The target is a GrpB family protein from Gemella.

Target sequence: MNKLLKEKDFKRKFPIKLVKHKSEWITSYEDEKINLLDILKQYKVTLYHIGSTAIPNIYSKDIIDIILEINKSNDFDSIIDILNVEWKLRWKEDNRAFLVKGYGEDGFQTKVYHLHIRKKGDIEEVKFRDVLIKNPKIAKQYERLKLDLELTYKYDREGYTAGKTKFIKDIIKRYSLHK

Starting binder: MEDDEYLSEAFKRYRRKKRRYERLEERLEREGGSMSPEEKEEILEEMKEILFFLLFFYEYRPPF

Computed backbone of the complex, before any changes:
């Protein structure tokens, strides 16, 4: 439906909403991993379930975050082109790209995915995930931060995401020395 | 250094997209009643794509 788009009306279609942890998230990730490996069967890639949906017992946006790490940097453009048939490319830069599924005309569909294309080694979010899995008190601090950000930035995904940045960077930096 | 240069170029793209959106919005408001349905649809689709770009600007980019 081709309604005149106002930026504020558009942002209200996709609110920040944190939900209690869903056991189905791991199944949704695994199903999509199978699909991605089939689509990309001629390429060497590694997939990671990241973000809050990969961390037990904390509230999260109902959005599955996936890193797709490419083994050969020269495959970057061709991988993105193949993925952009089923997935919708939202931005592409020299070393990273971002694709989504589940953003419908009038809001979120039933299953929503974020796909983060990364060149080899660009996977620090996996360390962040692993630290929070191993440290439930830190995971609860992150949850508290996100719940506070939800209150402030309900319709401001940019503000919500920016607000998490310092916490995530501090944890990654702190635990770089611990291995 | 590379992160600072990356951030500068990324924000240039952000501002260009924002400015393009504003110009399309102004044109649609000024000329929308006289546009063909096809031309109006093309403008609205470009506007939608820009809004998604702006919405996801901060997703896992180096400045986070």

Every structure and outcome here comes from a computational prediction, not from an experiment.

Problem: The first mutant changes the binder's Y to N at position 14 and K to R at position 18. Y14 grazes target E158, and K18 forms a salt bridge with target E7. What happens?

Solution: Predicted stability is essentially unchanged, so the starting binder remains the parent. N14 still grazes E158, and R18 keeps the bridge, though near the target's positive K11.

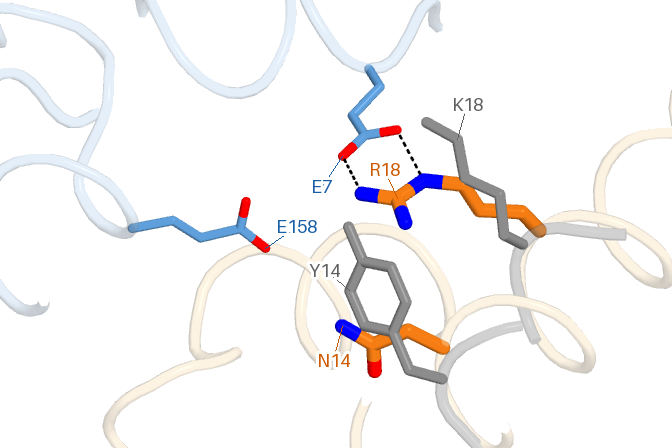
Y to N at 14 and K to R at 18, with old side chains gray, new ones orange, and target E7 and E158 blue. Each close-up shows one of several predicted models, with close polar atoms joined by dashes; the text follows the consensus of the predictions, so the two can differ.

Problem: Binder R13 pairs with target E93, L44 brushes target K3 and L5, and E49 pairs with target K88 and R90. What about R to Q at position 13, L to T at 44 and E to S at 49?

Solution: The calculation disfavors this mutant. Neither Q13 nor S49 holds a steady contact. Losing both charged anchors together may be the cost, though no edit is isolated.

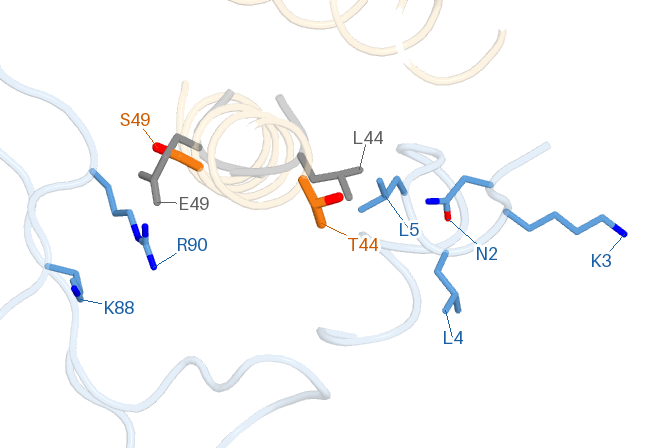
E to S at 49 and L to T at 44, with target K3, L5, K88 and R90.

Problem: Binder L54 only skims target E7 and E158. Does L to M at position 54 matter?

Solution: The calculation is indifferent, and the parent stays. M54 just reaches E7, suggesting a peripheral position.

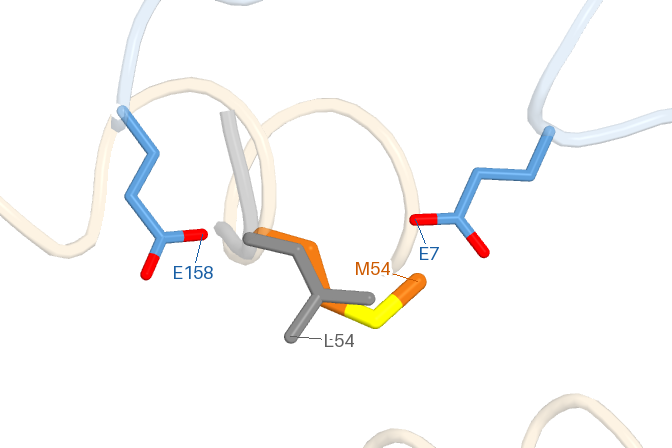
L to M at 54, with target E7 and E158.

Problem: In the binder's tail, P62 grazes target R96 and F64 rests against target E125. What follows from P to M at position 62 and F to Y at 64?

Solution: The pair is predicted to stabilize the complex and is carried forward. M62 meets target T161 and I168. Y64 nestles among target E125, F128, I168 and I172, hydrogen bonds to E124 and makes a backbone hydrogen bond with Y142. Covering this largely hydrophobic patch probably helps, though either edit could be responsible.

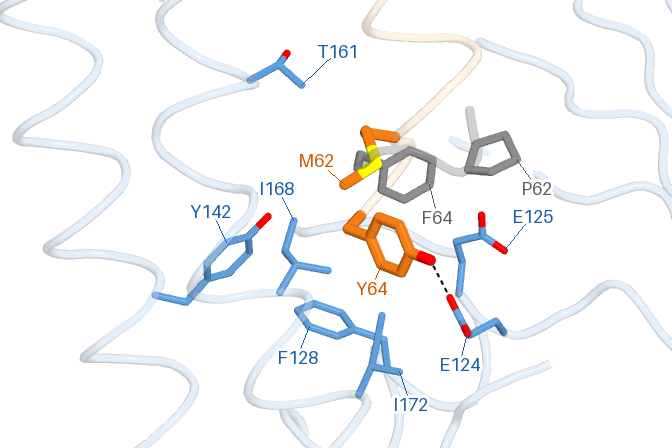
P to M at 62 and F to Y at 64, old binder overlaid on the new pose, with target E124, F128, T161 and I168.

Problem: Binder E49 bridges to target K88 and R90, while L51 lies against target L5, E7 and F10. How do E to Y at position 49 and L to M at 51 fare?

Solution: They come out level with the parent, which is retained. Y49 has no stable partner, and M51 touches target F10 and K11. New contacts elsewhere may offset the lost bridges.

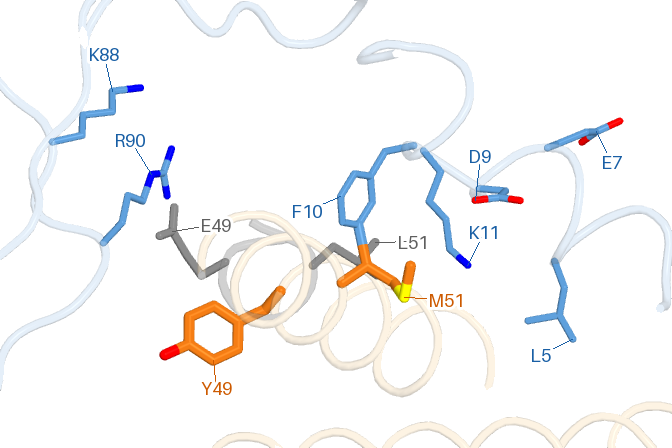
E to Y at 49 and L to M at 51, with target F10, K11, K88 and R90.

Problem: This mutant combines R to Q at position 13, Y to W at 58 and E to Q at 59. On the target, the old arginine contacts W91, K92 and E93, the tyrosine E158 and T161, and the glutamate K61, H114 and R157. What is the effect?

Solution: No clear shift is predicted, and none of the edits is kept. Q13 still touches target W91, W58 target E158 and T161, and Q59 target H114 and R157. Preserved packing may cushion the loss of salt bridges.

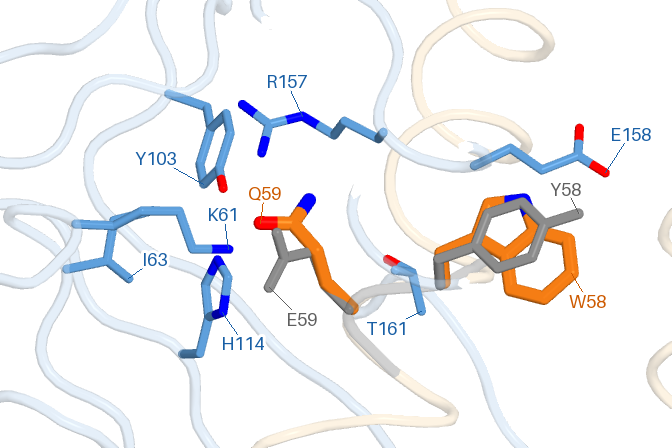
Y to W at 58 and E to Q at 59, with target K61, H114, R157, E158 and T161.

Problem: Binder F52 sits among target F10, F14, R90 and Y103. What does F to G at position 52 do?

Solution: It is predicted to destabilize the complex. G52 retains only a faint contact with R90. Removing the ring likely leaves a gap in an aromatic cluster, and glycine may also loosen the helix.

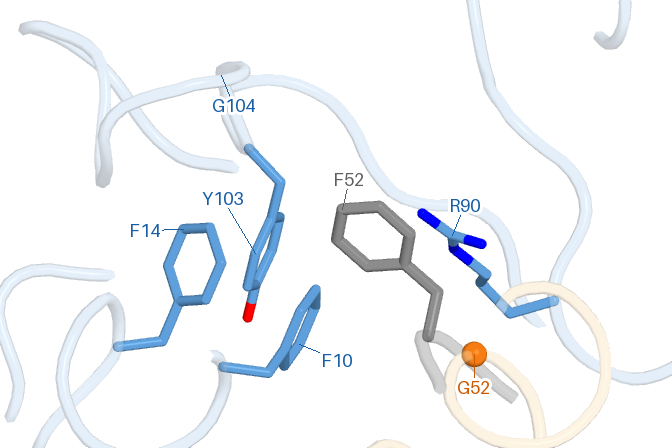
F to G at 52, with target F10, F14, R90 and Y103.

Problem: Binder E59 forms salt bridges with target K61 and R157, as binder R61 does with target E93. What comes of E to L at position 59 and R to M at 61?

Solution: This combination is disfavored by the calculation. L59 leans on target H114 and R157, while M61 finds no lasting contact. An earlier mutant tolerates an uncharged position 59, so the cost may come from losing R61 too, or from putting leucine in polar surroundings.

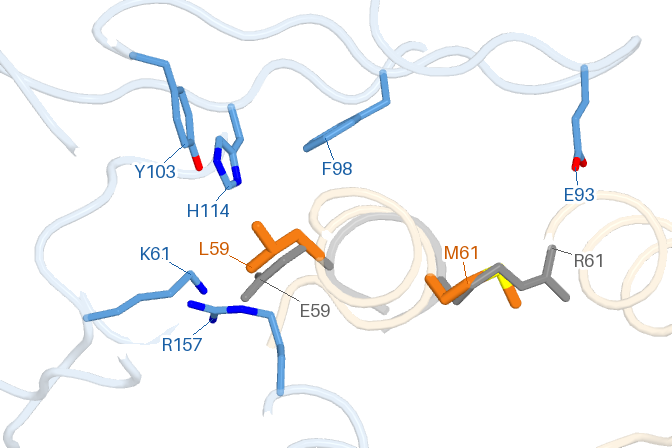
E to L at 59 and R to M at 61, with target K61, E93, H114 and R157.

Problem: Binder Y6 contacts target E93 and R96, L55 touches target F10, F14, Y103 and R157, and Y64 hydrogen bonds to target E124. What about Y to E at position 6, L to F at 55 and Y to F at 64?

Solution: The prediction hardly moves, leaving the parent in place. E6 merely brushes target N95, F55 keeps the same neighbors, and F64 loses only the E124 bond. The ring at 64 seems to matter more than its hydroxyl.

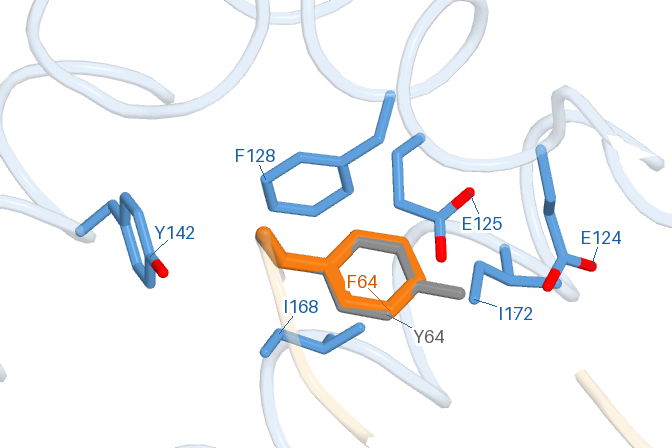
Y to F at 64, with target E124, F128, Y142, I168 and I172.

Problem: Binder F53 lies against target W91 and shares a backbone hydrogen bond with it. How does F to Q at position 53 compare?

Solution: The calculation favors glutamine, giving a new parent. Q53 keeps both interactions, touches target R90 and hydrogen bonds to its backbone. An amide can satisfy an exposed backbone group as a phenyl ring cannot, which plausibly explains the gain.

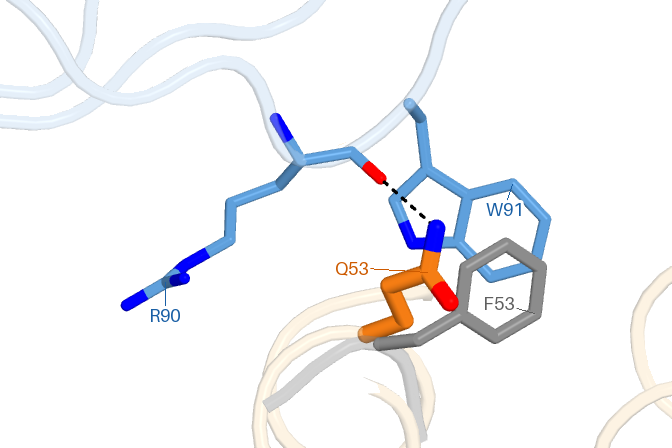
F to Q at 53, with target R90 and W91.

Problem: Binder L55 contacts target F10, K11, F14 and R157, and F56 contacts target F14, F98, Y103, F108 and R157. What happens with L to I at position 55 and F to A at 56?

Solution: Together they are predicted to stabilize the complex, and both join the parent. I55 keeps F10, K11 and F14, and A56 sits against target R90 and F98. Binder Y14, F52 and E59 gain contacts, so less bulk may let the binder settle better.

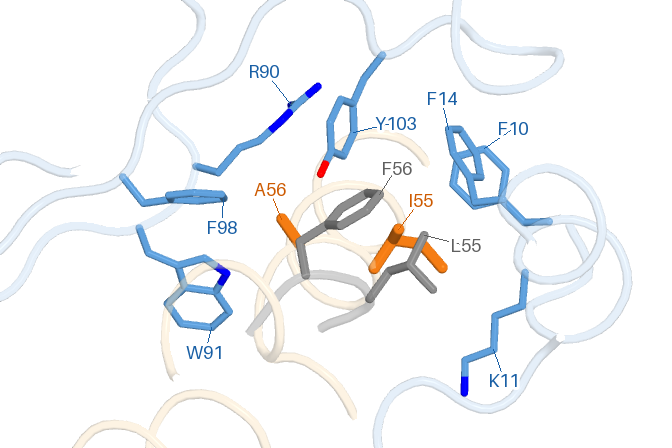
L to I at 55 and F to A at 56, with target F10, F14, R90 and F98.

Problem: With binder I55 beside target F10, K11 and F14, and A56 beside target R90 and F98, what do I to F at position 55 and A to F at 56 bring?

Solution: The calculation disfavors them. F55 reaches target R157 and F56 adds target V100 and Y103, but binder Y14, K48 and F52 lose contacts. The added bulk probably disturbs the wider fit.

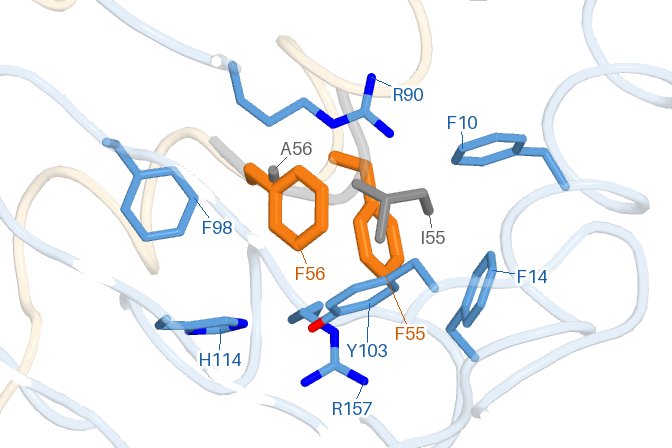
I to F at 55 and A to F at 56, with target F10, F98, Y103 and R157.

Problem: Binder A10 grazes target E93, M47 grazes target L5, and Y58 lies along target R157, E158 and T161. How do A to P at position 10, M to I at 47 and Y to F at 58 fare?

Solution: Favored by the calculation, this mutant becomes the parent. P10 and I47 sit more firmly against E93 and L5 respectively, while F58 keeps its neighbors. Snugger packing may explain the result, but no single edit can take the credit.

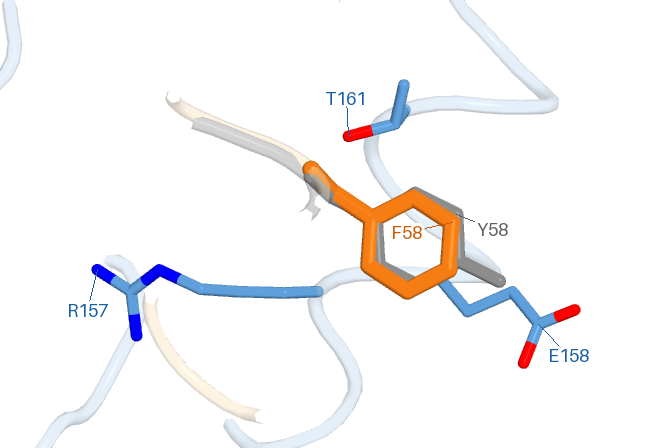
Y to F at 58, with target R157, E158 and T161.

Problem: Binder E59 bridges to target K61 and R157 and touches target F98 and H114. Does E to D at position 59 make a difference?

Solution: Very little is predicted, so E59 stays. Aspartate loses F98 but keeps H114 and both bridges, apparently enough despite its shorter reach.

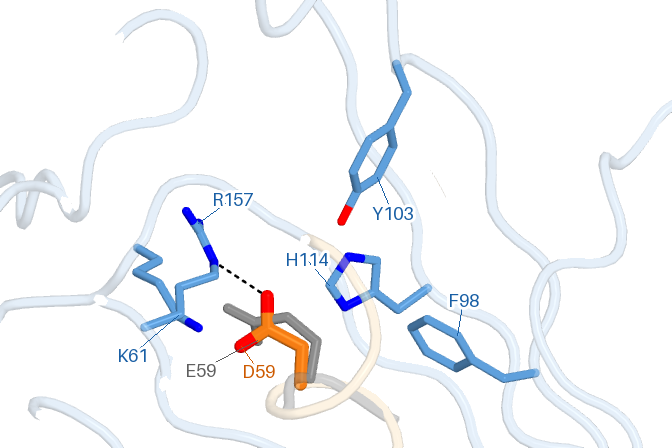
E to D at 59, with target K61, F98, H114 and R157.

Problem: Binder E42 has no regular target partner, whereas E59 pairs with target K61 and R157. What if E to A at position 42 accompanies E to D at 59?

Solution: The result is a computed tie, and the parent stands. D59 holds the bridges, and A42, still out of contact, presumably matters little.

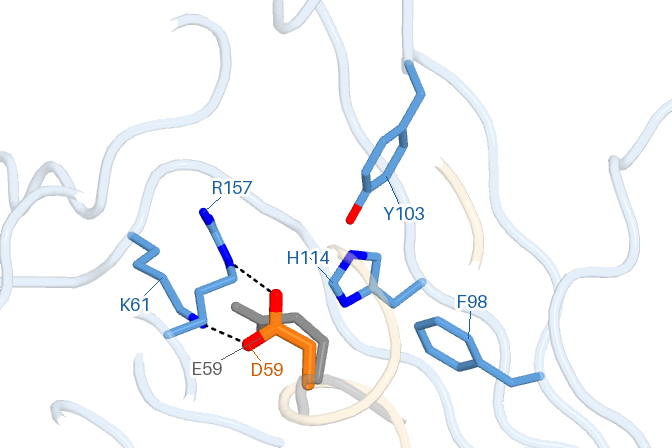
E to D at 59 in this double mutant, with target K61, H114 and R157.

Problem: Binder I55 rests against target F10, K11 and F14. What does I to L at position 55 do alone?

Solution: The calculation has no real preference, and I55 is kept. L55 trades K11 for target Y103 and R157. This suggests that the earlier gain from editing 55 and 56 owes more to A56.

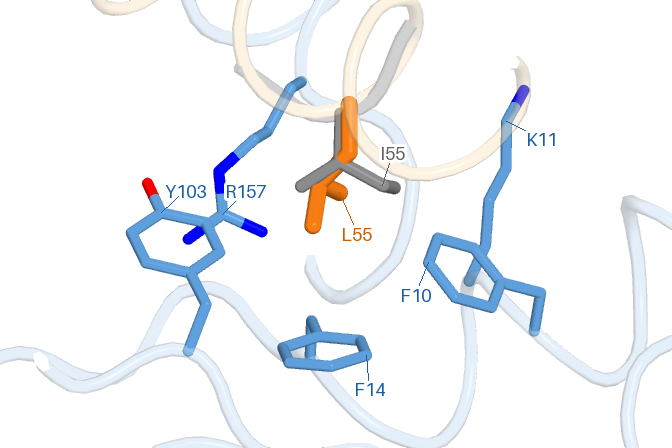
I to L at 55, with target F10, K11, F14, Y103 and R157.

Problem: Binder E2, in a loop, touches target K169. What about E to Y at position 2?

Solution: Predicted stability stays about the same, and the edit is dropped. Y2 meets target A162 and T165 instead, perhaps swapping one modest contact for another.

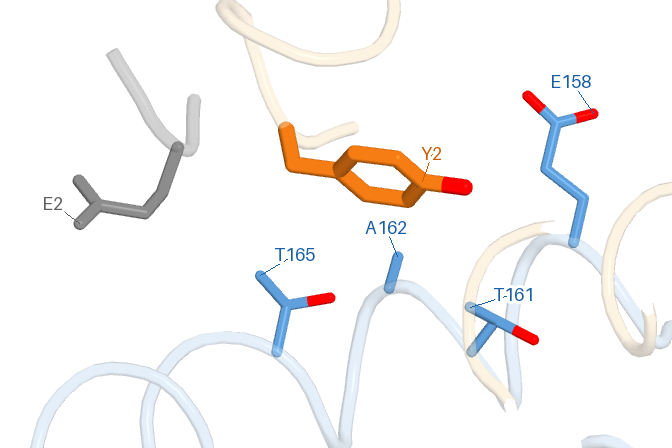
E to Y at 2, old binder overlaid on the new pose, with target A162 and T165.

The best design overall is: MEDDEYLSEPFKRYRRKKRRYERLEERLEREGGSMSPEEKEEILEEIKEILFQLIAFFEYRMPY

It carries the new residues P10, I47, Q53, I55, A56, F58, M62 and Y64. The calculation favors it over the start by a large margin, and its interface is confidently predicted.

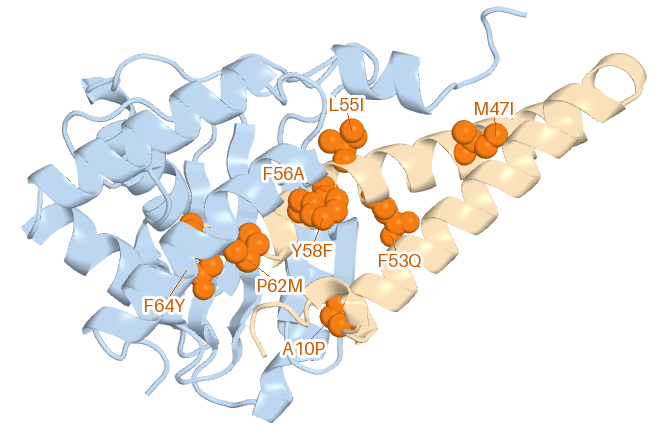
The final complex, with the target pale blue, the binder pale orange and side chains that differ from the start as orange spheres.

For this target, the predictions favor a binder anchored by its second helix and tail. They favor an aromatic ring at 52 against target F10, F14 and Y103, isoleucine or leucine at 55, probably a small residue at 56, and glutamine at 53 to meet the backbone of target R90. Position 58 accepts various aromatic rings, and either acidic residue at 59 pairs with target K61 and R157. In the tail, methionine at 62 together with an aromatic at 64 suits the patch around target F128, T161, I168 and I172.

The predictions argue against glycine at 52, phenylalanines at both 55 and 56 in place of the smaller pair, and mutants that strip charges from 13 and 49, or 59 and 61, together.